The site on this target, a KOW domain-containing protein from Lentisphaerota, poses a problem of mixed chemistry. Greasy leucines and valines lie among charged side chains and loops with exposed backbone groups. A binder has to cover the nonpolar surface while finding partners for the polar groups it takes away from water.

Target sequence: MQTKYHVKKGDSVTVLSGNWKGEEAKILAVLKKKDRVVLELKNLTQEKQDKLGRRTVRKSNTHPNGGLVERAVSTHVSNVAKKAE

Starting design, a helical minibinder of 85 residues: SDDDEEELEALREHIKRRIRERLVAAGLSEELIKKYEARFDNVFDKWMAAILSGDDDEYMEYVNLMLFEFGEEIEEAVREKLASQ

The predicted pose of the binder on its target:
């Protein structure tokens, strides 16, 4: 059975657009009815955190490489590109 | 759509379990842990509803940020508790 999408659960991807553009992520889920994925952001850069976190992350950078399950974001499947291994 | 809802509910339970584990390990009171769990469910409800509606990309990014901000709040609470020990 062929897959519908260029990515699957567990893949490492790069976000191509939106607020998280340029971030590395791991696919946590593929939502087939909505053509969306749920991503776990891996390495949110300080520059991006400052731009996004007007109220949130500005004064604290406690975990440079994750540890937060709540770093989940959802975007359309077309907004991610599978990373070369 | 019921497959997507089922996947999202499984994700809710997974993240909520990890949140509890992290808060318990840090030594937060059961009363405060339950408050964080209830707040997580509220944020997750909004996030999931935005995914399932699929009709407002700007709102989707807003709730992506809301869930991200909640995660940072959890990490800050853990950090503060551990620093007080």
């Amino acid at each position: 059975m062929q897959t519908k999408y260029h990515v699957k659960k567990g893949d490492s991807v790069t976000v191509l657009s939106g607020n998280w553009k340029g971030e590395e992520a791991k696919i946590l889920a593929v939502l087939k009815k909505k053509d969306r994925v749920v991503l776990e952001l891996k390495n949110l850069t300080q520059e991006k955190q400052d731009k996004l976190g007007r109220r949130t992350v500005r004064k604290s950078n406690t975990h440079p490489n994750g540890g937060l399950v709540e770093r989940a974001v959802s975007t359309h499947v077309s907004n991610v590109a599978k990373k070369a291994e | 759509s019921d497959d997507d809802e089922e996947e999202l509910e499984a994700l809710r339970e997974h993240i909520k379990r990890r949140i509890r584990e992290r808060l318990v390990a840090a030594g937060l009171s059961e009363e405060l842990i339950k408050k964080y769990e209830a707040r997580f469910d509220n944020v997750f409800d909004k996030w999931m509803a935005a995914i399932l509606s699929g009709d407002d990309d700007e709102y989707m990014e807003y709730v992506n940020l809301m869930l991200f901000e909640f995660g940072e709040e959890i990490e800050e609470a853990v950090r503060e508790k551990l620093a007080s020990q």

All structures and changes in binding described here are computational predictions, unconfirmed by measurement. Every substitution is made in the binder, and each mutant is built from and compared with the reference, the best design so far.

## Mutant 1

What does Asn64 to Ser do in helix 3?

Result: Predicted affinity is about the same, so the starting design remains the reference. Asparagine rests on target Val73 and hydrogen-bonds to the backbone of target Ser74. The shorter serine gives up both and meets target Trp20, which may compensate.

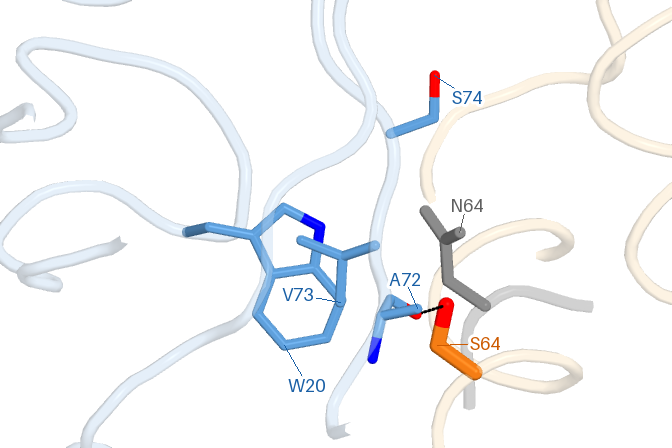
Asn64 to Ser near target Trp20, Val73 and Ser74, with the old side chain gray, the new one orange and target residues blue. In every panel, a dashed line is a polar contact in that particular model; the text counts only contacts that most of the models share.

## Mutant 2

How do Lys46 to Leu in helix 2 and Glu61 to Phe in helix 3 affect binding?

Result: The pair is predicted to bind worse and is dropped. Position 46 has no lasting target contact in either form. Phe61 trades a hydrogen bond with target Asn19 for nonpolar contact with target Leu52. The binder shifts, and its Asn64 loses the bond to target Ser74. Lost polar anchoring may outweigh the new packing.

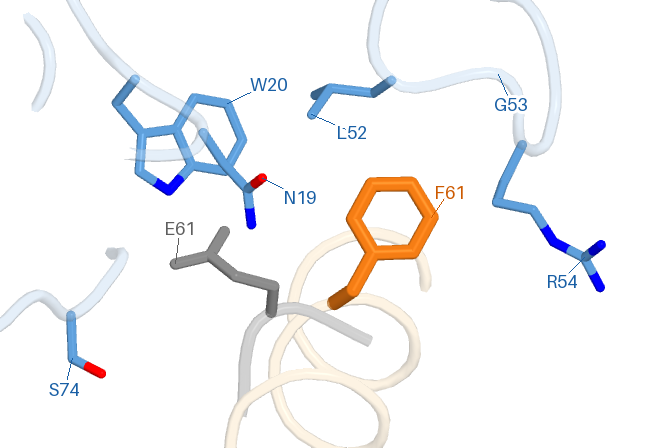
Glu61 to Phe near target Asn19, Trp20 and Leu52.

## Mutant 3

What follows from Asn64 to Asp?

Result: Predicted affinity is higher, and this mutant becomes the reference. Aspartate keeps the contact with target Val73, and it lies against and hydrogen-bonds to target Trp20, although the bond to target Ser74 is absent here. A carboxylate is a good acceptor for an indole NH, which plausibly explains the gain.

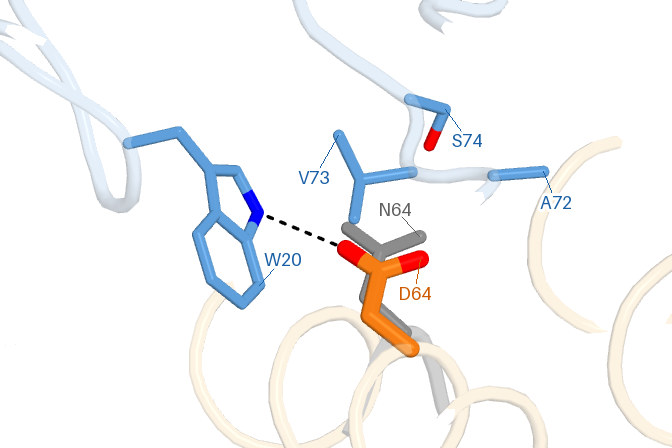
Asn64 to Asp beside target Trp20, Val73 and Ser74.

## Mutant 4

How does helix 1 respond to Leu11 to Trp with Ile15 to Leu?

Result: The modelled interaction gets much weaker, and neither substitution is kept. Leu11 sits against target Leu28 and Val38, whereas tryptophan meets target Leu28 and Ala72. Leu15 only grazes target Glu70, which isoleucine rested on, and binder His14 loses its hydrogen bond to that glutamate. The bulky ring may fit poorly, but either substitution could be responsible.

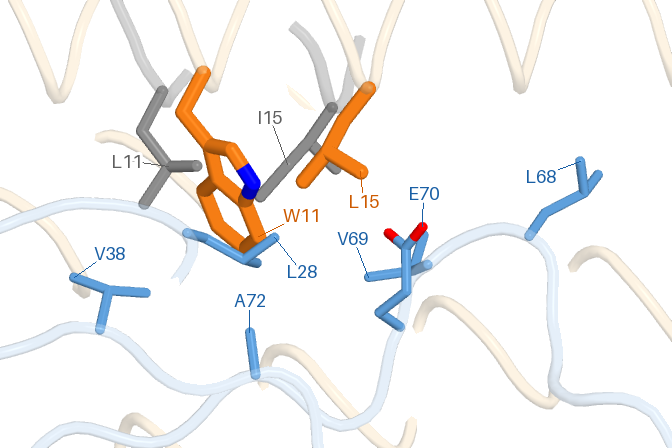
Leu11 to Trp and Ile15 to Leu near target Leu28, Val38, Glu70 and Ala72.

## Mutant 5

What happens when helix 3 takes Glu61 to Arg, Glu72 to Met and Glu75 to Arg?

Result: This mutant is predicted to bind better and is the new reference. Positions 61 and 72 surrender salt bridges to target Lys51 and Arg71, with Arg61 still against target Asn19 and Met72 making only light contacts. Arg75 leaves target Leu68 and Val69 to hydrogen-bond with the backbone of target His63 and pair with target Glu70. In the shifted pose, binder Arg22 also pairs with that glutamate, replacing binder Arg18, and binder Phe40 reaches target Val69. Better charge matching may help, though no substitution can be credited alone.

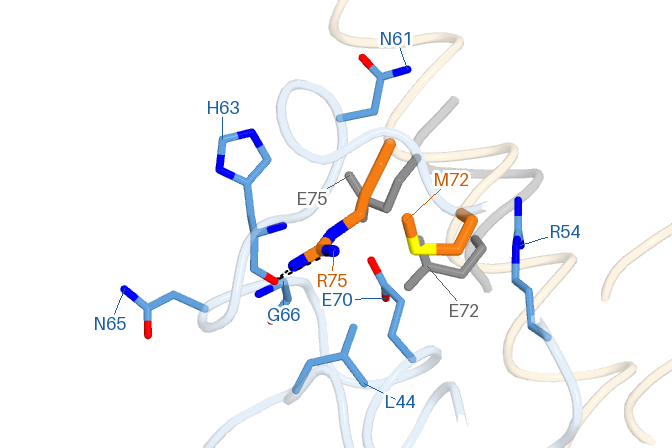
Glu75 to Arg and Glu72 to Met near target Leu44, Arg54, His63 and Glu70.

## Mutant 6

Does Leu52 to Tyr, at the end of helix 2, alter binding?

Result: Predicted affinity hardly moves, and the reference stands. The ring adds contact with target Lys34, but the existing hydrogen bond to that lysine comes from the binder's backbone, which needs no particular side chain.

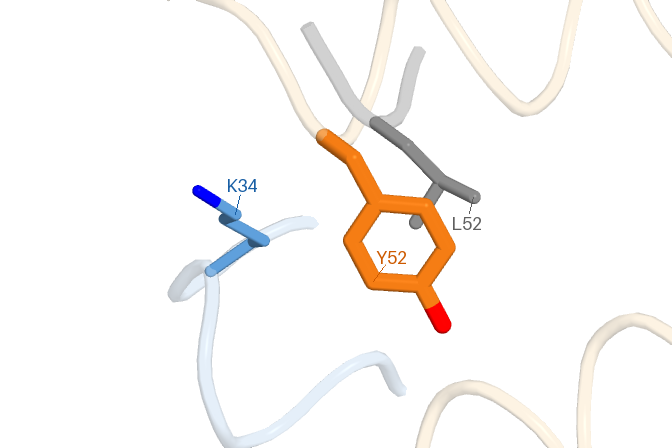
Leu52 to Tyr beside target Lys34.

## Mutant 7

What is the effect of Asp64 to Ile?

Result: The substitution is computed to be strongly unfavorable and is discarded. Aspartate only brushes target Trp20 and Val73 in this reference, but isoleucine makes no lasting contact, and binder Arg22 loses its salt bridge to target Glu70. Since Ser, Asn and Asp all work here, the position seems to want a small polar group.

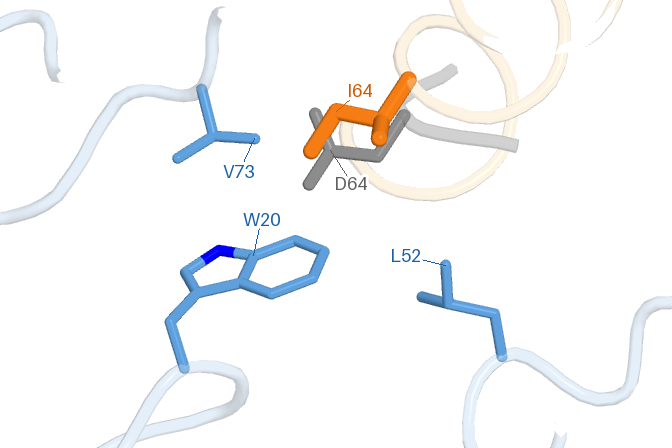
Asp64 to Ile near target Trp20, Leu52 and Val73.

## Mutant 8

Does removing a charge with Asp3 to Asn matter?

Result: The substitution is computed to be neutral and is not retained. Neither side chain, near the binder's N-terminus, holds a steady contact with the target, so there is little to gain or lose.

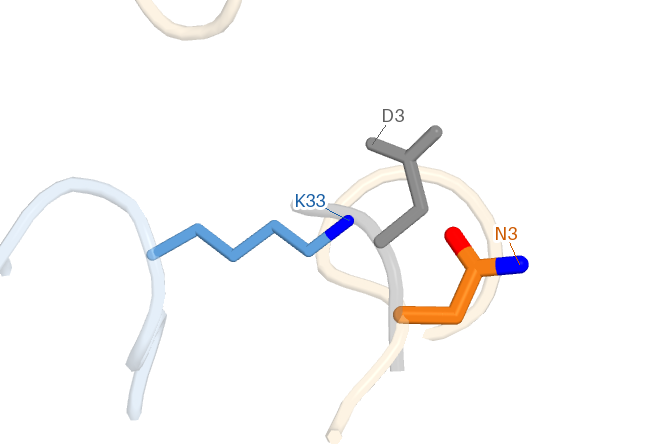
Asp3 to Asn near target Lys33.

## Mutant 9

How does the binder fare with Ser1 to Asp, Asp4 to Tyr and His14 to Ile?

Result: Predicted affinity is far lower, and the mutant is set aside. Its placement on the target is too uncertain to describe new contacts. In the reference, Ser1 and His14 contribute little contact, while Asp4 lies against target Leu31 and Lys33 and hydrogen-bonds to the backbone of target Lys32, Lys33 and Lys34. That makes position 4 the leading suspect.

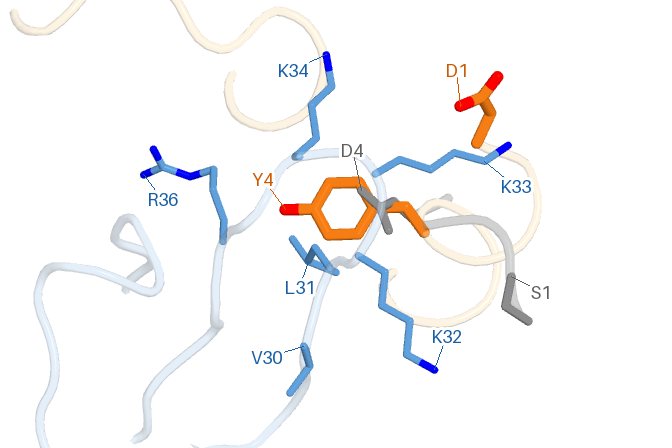
Asp4 to Tyr and Ser1 to Asp, laid onto the reference pose near target Leu31 to Lys34.

## Mutant 10

What does Asp4 to Glu do by itself?

Result: The mutant is predicted to bind much worse, so Asp4 stays. Glutamate preserves the charge and the contacts with target Leu31 and Lys33, yet the backbone hydrogen bonds vanish. An extra methylene probably carries the carboxylate past the loop's NH groups, so reach appears to matter here as well as charge.

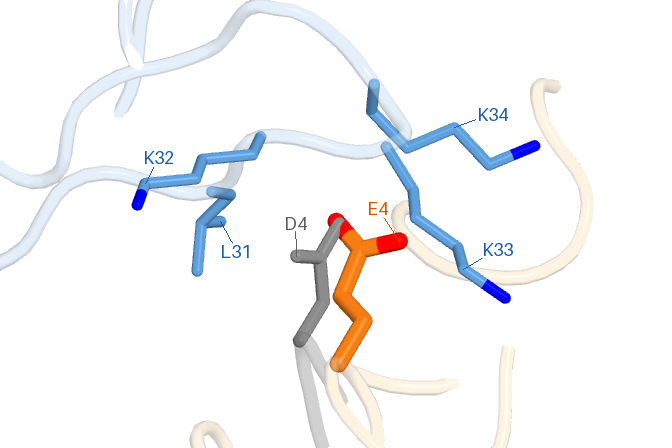
Asp4 to Glu beside target Leu31, Lys32, Lys33 and Lys34.

## Mutant 11

What do Asp57 to Glu and Met60 to His bring to helix 3?

Result: The modelled interaction gets stronger, making this the reference. Asp57 had no stable partner, whereas the longer Glu57 forms a salt bridge with target Arg36 and bonds through its own backbone to target Asn19. Met60 merely grazed target Ser74, while His60 lies against and hydrogen-bonds to target Arg36. Binder Asp64 also regains its bond to target Trp20. Engaging the arginine probably helps, though the share of each substitution is unknown.

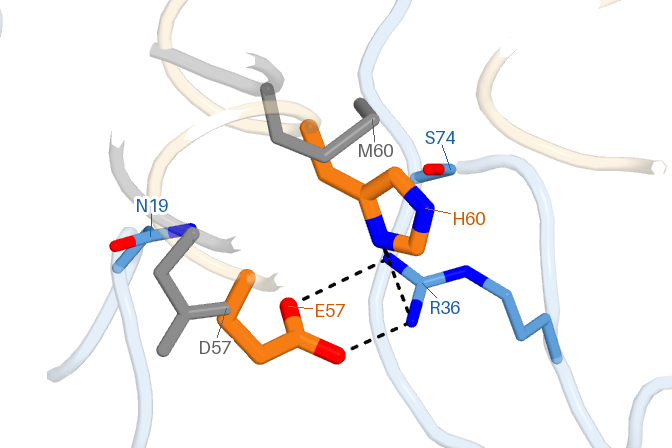
Met60 to His and Asp57 to Glu near target Asn19, Arg36 and Ser74.

## Mutant 12

What comes of Leu8 to Phe in helix 1?

Result: Predicted affinity is essentially level, and Leu8 is kept. Both side chains cover target Leu31, suggesting that either nonpolar shape serves and that extra bulk adds little.

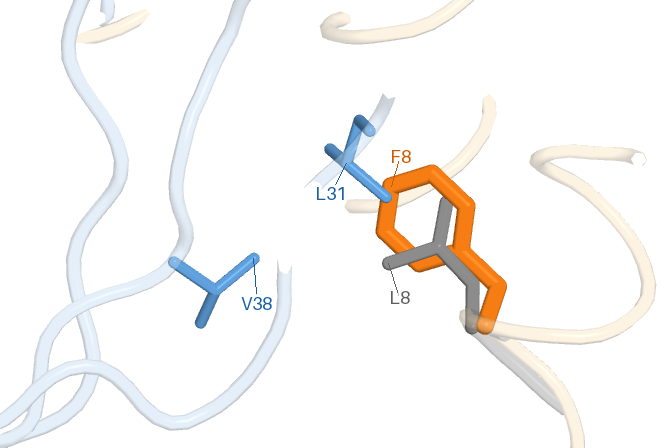
Leu8 to Phe near target Leu31 and Val38.

## Mutant 13

What is the outcome of combining Asp4 to Tyr, His14 to Ile and Arg79 to Asp?

Result: The combination is computed to be highly unfavorable and goes no further. Tyr4 touches target Leu31 and Lys33 but lacks aspartate's bonds to the loop backbone. Ile14, like histidine, skims target Leu68. Asp79 gains hydrogen bonds to target Ser60 and Thr62, while binder Glu57, Arg61 and Asp64 lose theirs. The decline is consistent with the effect of replacing Asp4 alone.

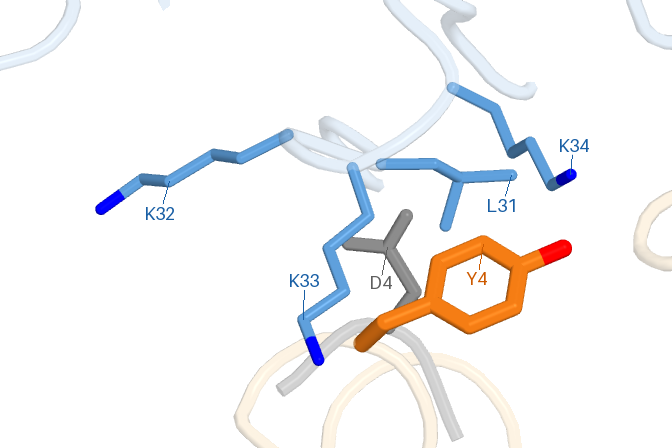
Asp4 to Tyr beside target Leu31, Lys32, Lys33 and Lys34.

## Mutant 14

How does Ile51 to Arg in helix 2 play out?

Result: Predicted affinity is lower, leaving the reference in place. Isoleucine rests on target Ser74, while arginine hydrogen-bonds to it and reaches target Leu31. However, binder Glu57 and Arg61 lose contacts with target Asn19, and binder Asp64 loses its bond to target Trp20. A long cation near target Arg36 may unsettle this polar network.

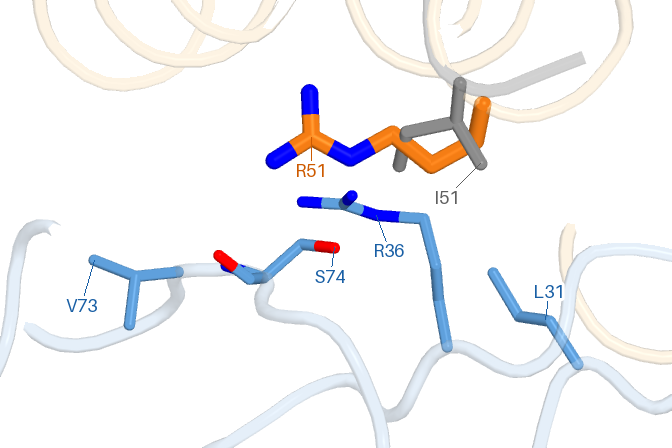
Ile51 to Arg among target Leu31, Arg36, Val73 and Ser74.

## Mutant 15

What do Ser1 to Glu, Glu57 to Trp and Phe70 to His do together?

Result: The modelled interaction weakens sharply, and none is carried forward. Position 1 still just grazes target Lys33, and His70 loses phenylalanine's faint contact with target Val69. Trp57 abandons target Asn19 and Arg36, and binder His60 also lets go of the arginine. Losing that charged partnership is the likeliest cause.

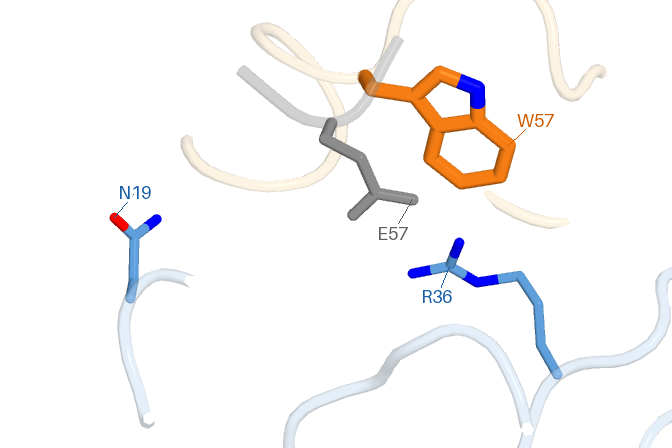
Glu57 to Trp near target Asn19 and Arg36.

## Mutant 16

Does lengthening the side chain with Asp3 to Glu change anything?

Result: The mutant is predicted to bind about as well, and Asp3 remains. Glutamate reaches target Lys32 for a salt bridge that aspartate lacked. Such a pair at the interface edge probably gains little over contact with water.

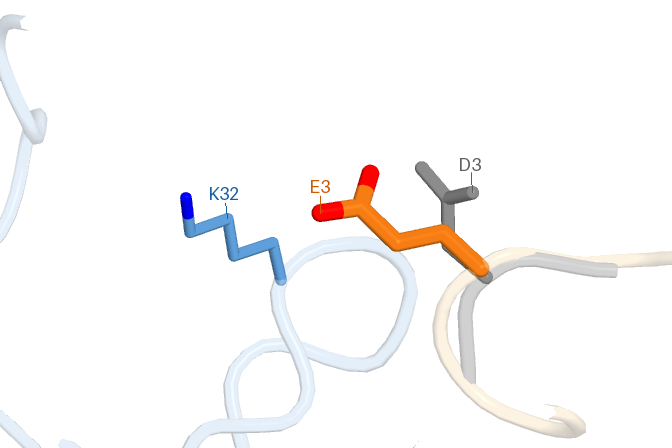
Asp3 to Glu beside target Lys32.

## Mutant 17

What happens with Leu52 to Glu?

Result: The modelled interaction is about as strong, so the reference is unchanged. Leucine makes only slight contact with target Lys34 here. Glutamate bonds to it through the binder's backbone and forms no salt bridge. As with tyrosine, side-chain identity seems to matter little.

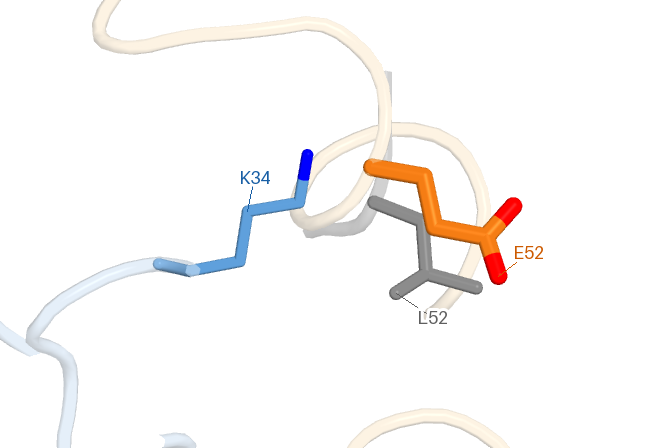
Leu52 to Glu beside target Lys34.

## Mutant 18

How does helix 3 respond to Glu57 to Gln, Leu67 to Ile and Glu69 to Pro?

Result: Predicted affinity is much lower, and the mutant is dropped. Neutral Gln57 loses target Arg36 and Asn19, and Ile67 loses leucine's contact with target Val69. Position 69 has no steady partner either way, but proline can distort a helix. The pose shifts, taking binder Ile15 and Ile19 off target Val69. Any of the substitutions could contribute.

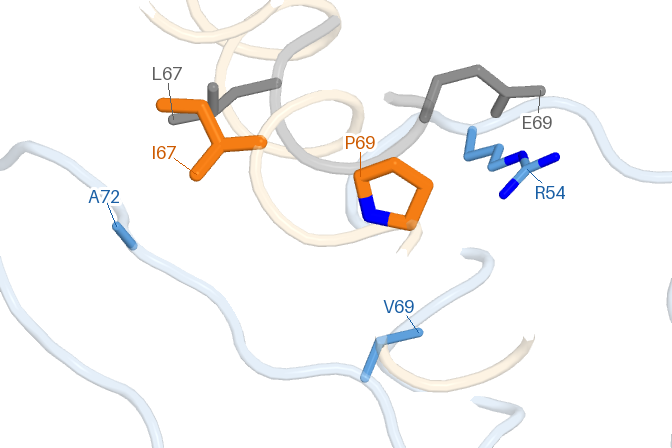
Leu67 to Ile and Glu69 to Pro near target Arg54, Val69 and Ala72.

## What the target wants

The best design is mutant 11, which is predicted to bind far better than the start. It carries Asp57 to Glu, Met60 to His, Glu61 to Arg, Asn64 to Asp, Glu72 to Met and Glu75 to Arg.

Final sequence: SDDDEEELEALREHIKRRIRERLVAAGLSEELIKKYEARFDNVFDKWMAAILSGDDEEYHRYVDLMLFEFGMEIREAVREKLASQ

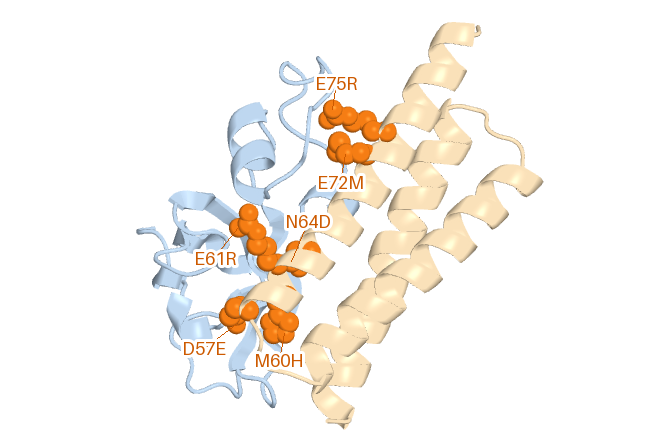
The final complex, with the target pale blue, the binder pale orange and side chains that differ from the start as orange spheres.

The predictions favor short acids at two binder positions: Asp4 against the backbone of target Lys32 to Lys34, and Asp64 beside target Trp20 and Ser74. These choices rest on single substitutions. With less certainty about individual roles, they favor Glu57 and His60 around target Arg36, Arg61 near target Asn19 and Lys51, and Arg22 and Arg75 by target Glu70 and His63.

Nonpolar side chains carry the rest of the modelled interface. Binder Leu8, Leu11 and Trp47 cover target Leu28, Leu31 and Val38. Binder Ile15, Ile19, Phe40 and Leu67 gather around target Val69, while binder Phe68 meets target Leu44 and Leu52.

Binder positions 3 and 52 tolerate the changes tried, and position 8 accepts Phe. The predictions argue against a longer side chain at 4, a branched hydrophobe at 64 and arginine at 51. On the evidence of combined substitutions, they also discourage tryptophan at 11, removing the charge at 57 and placing proline within helix 3.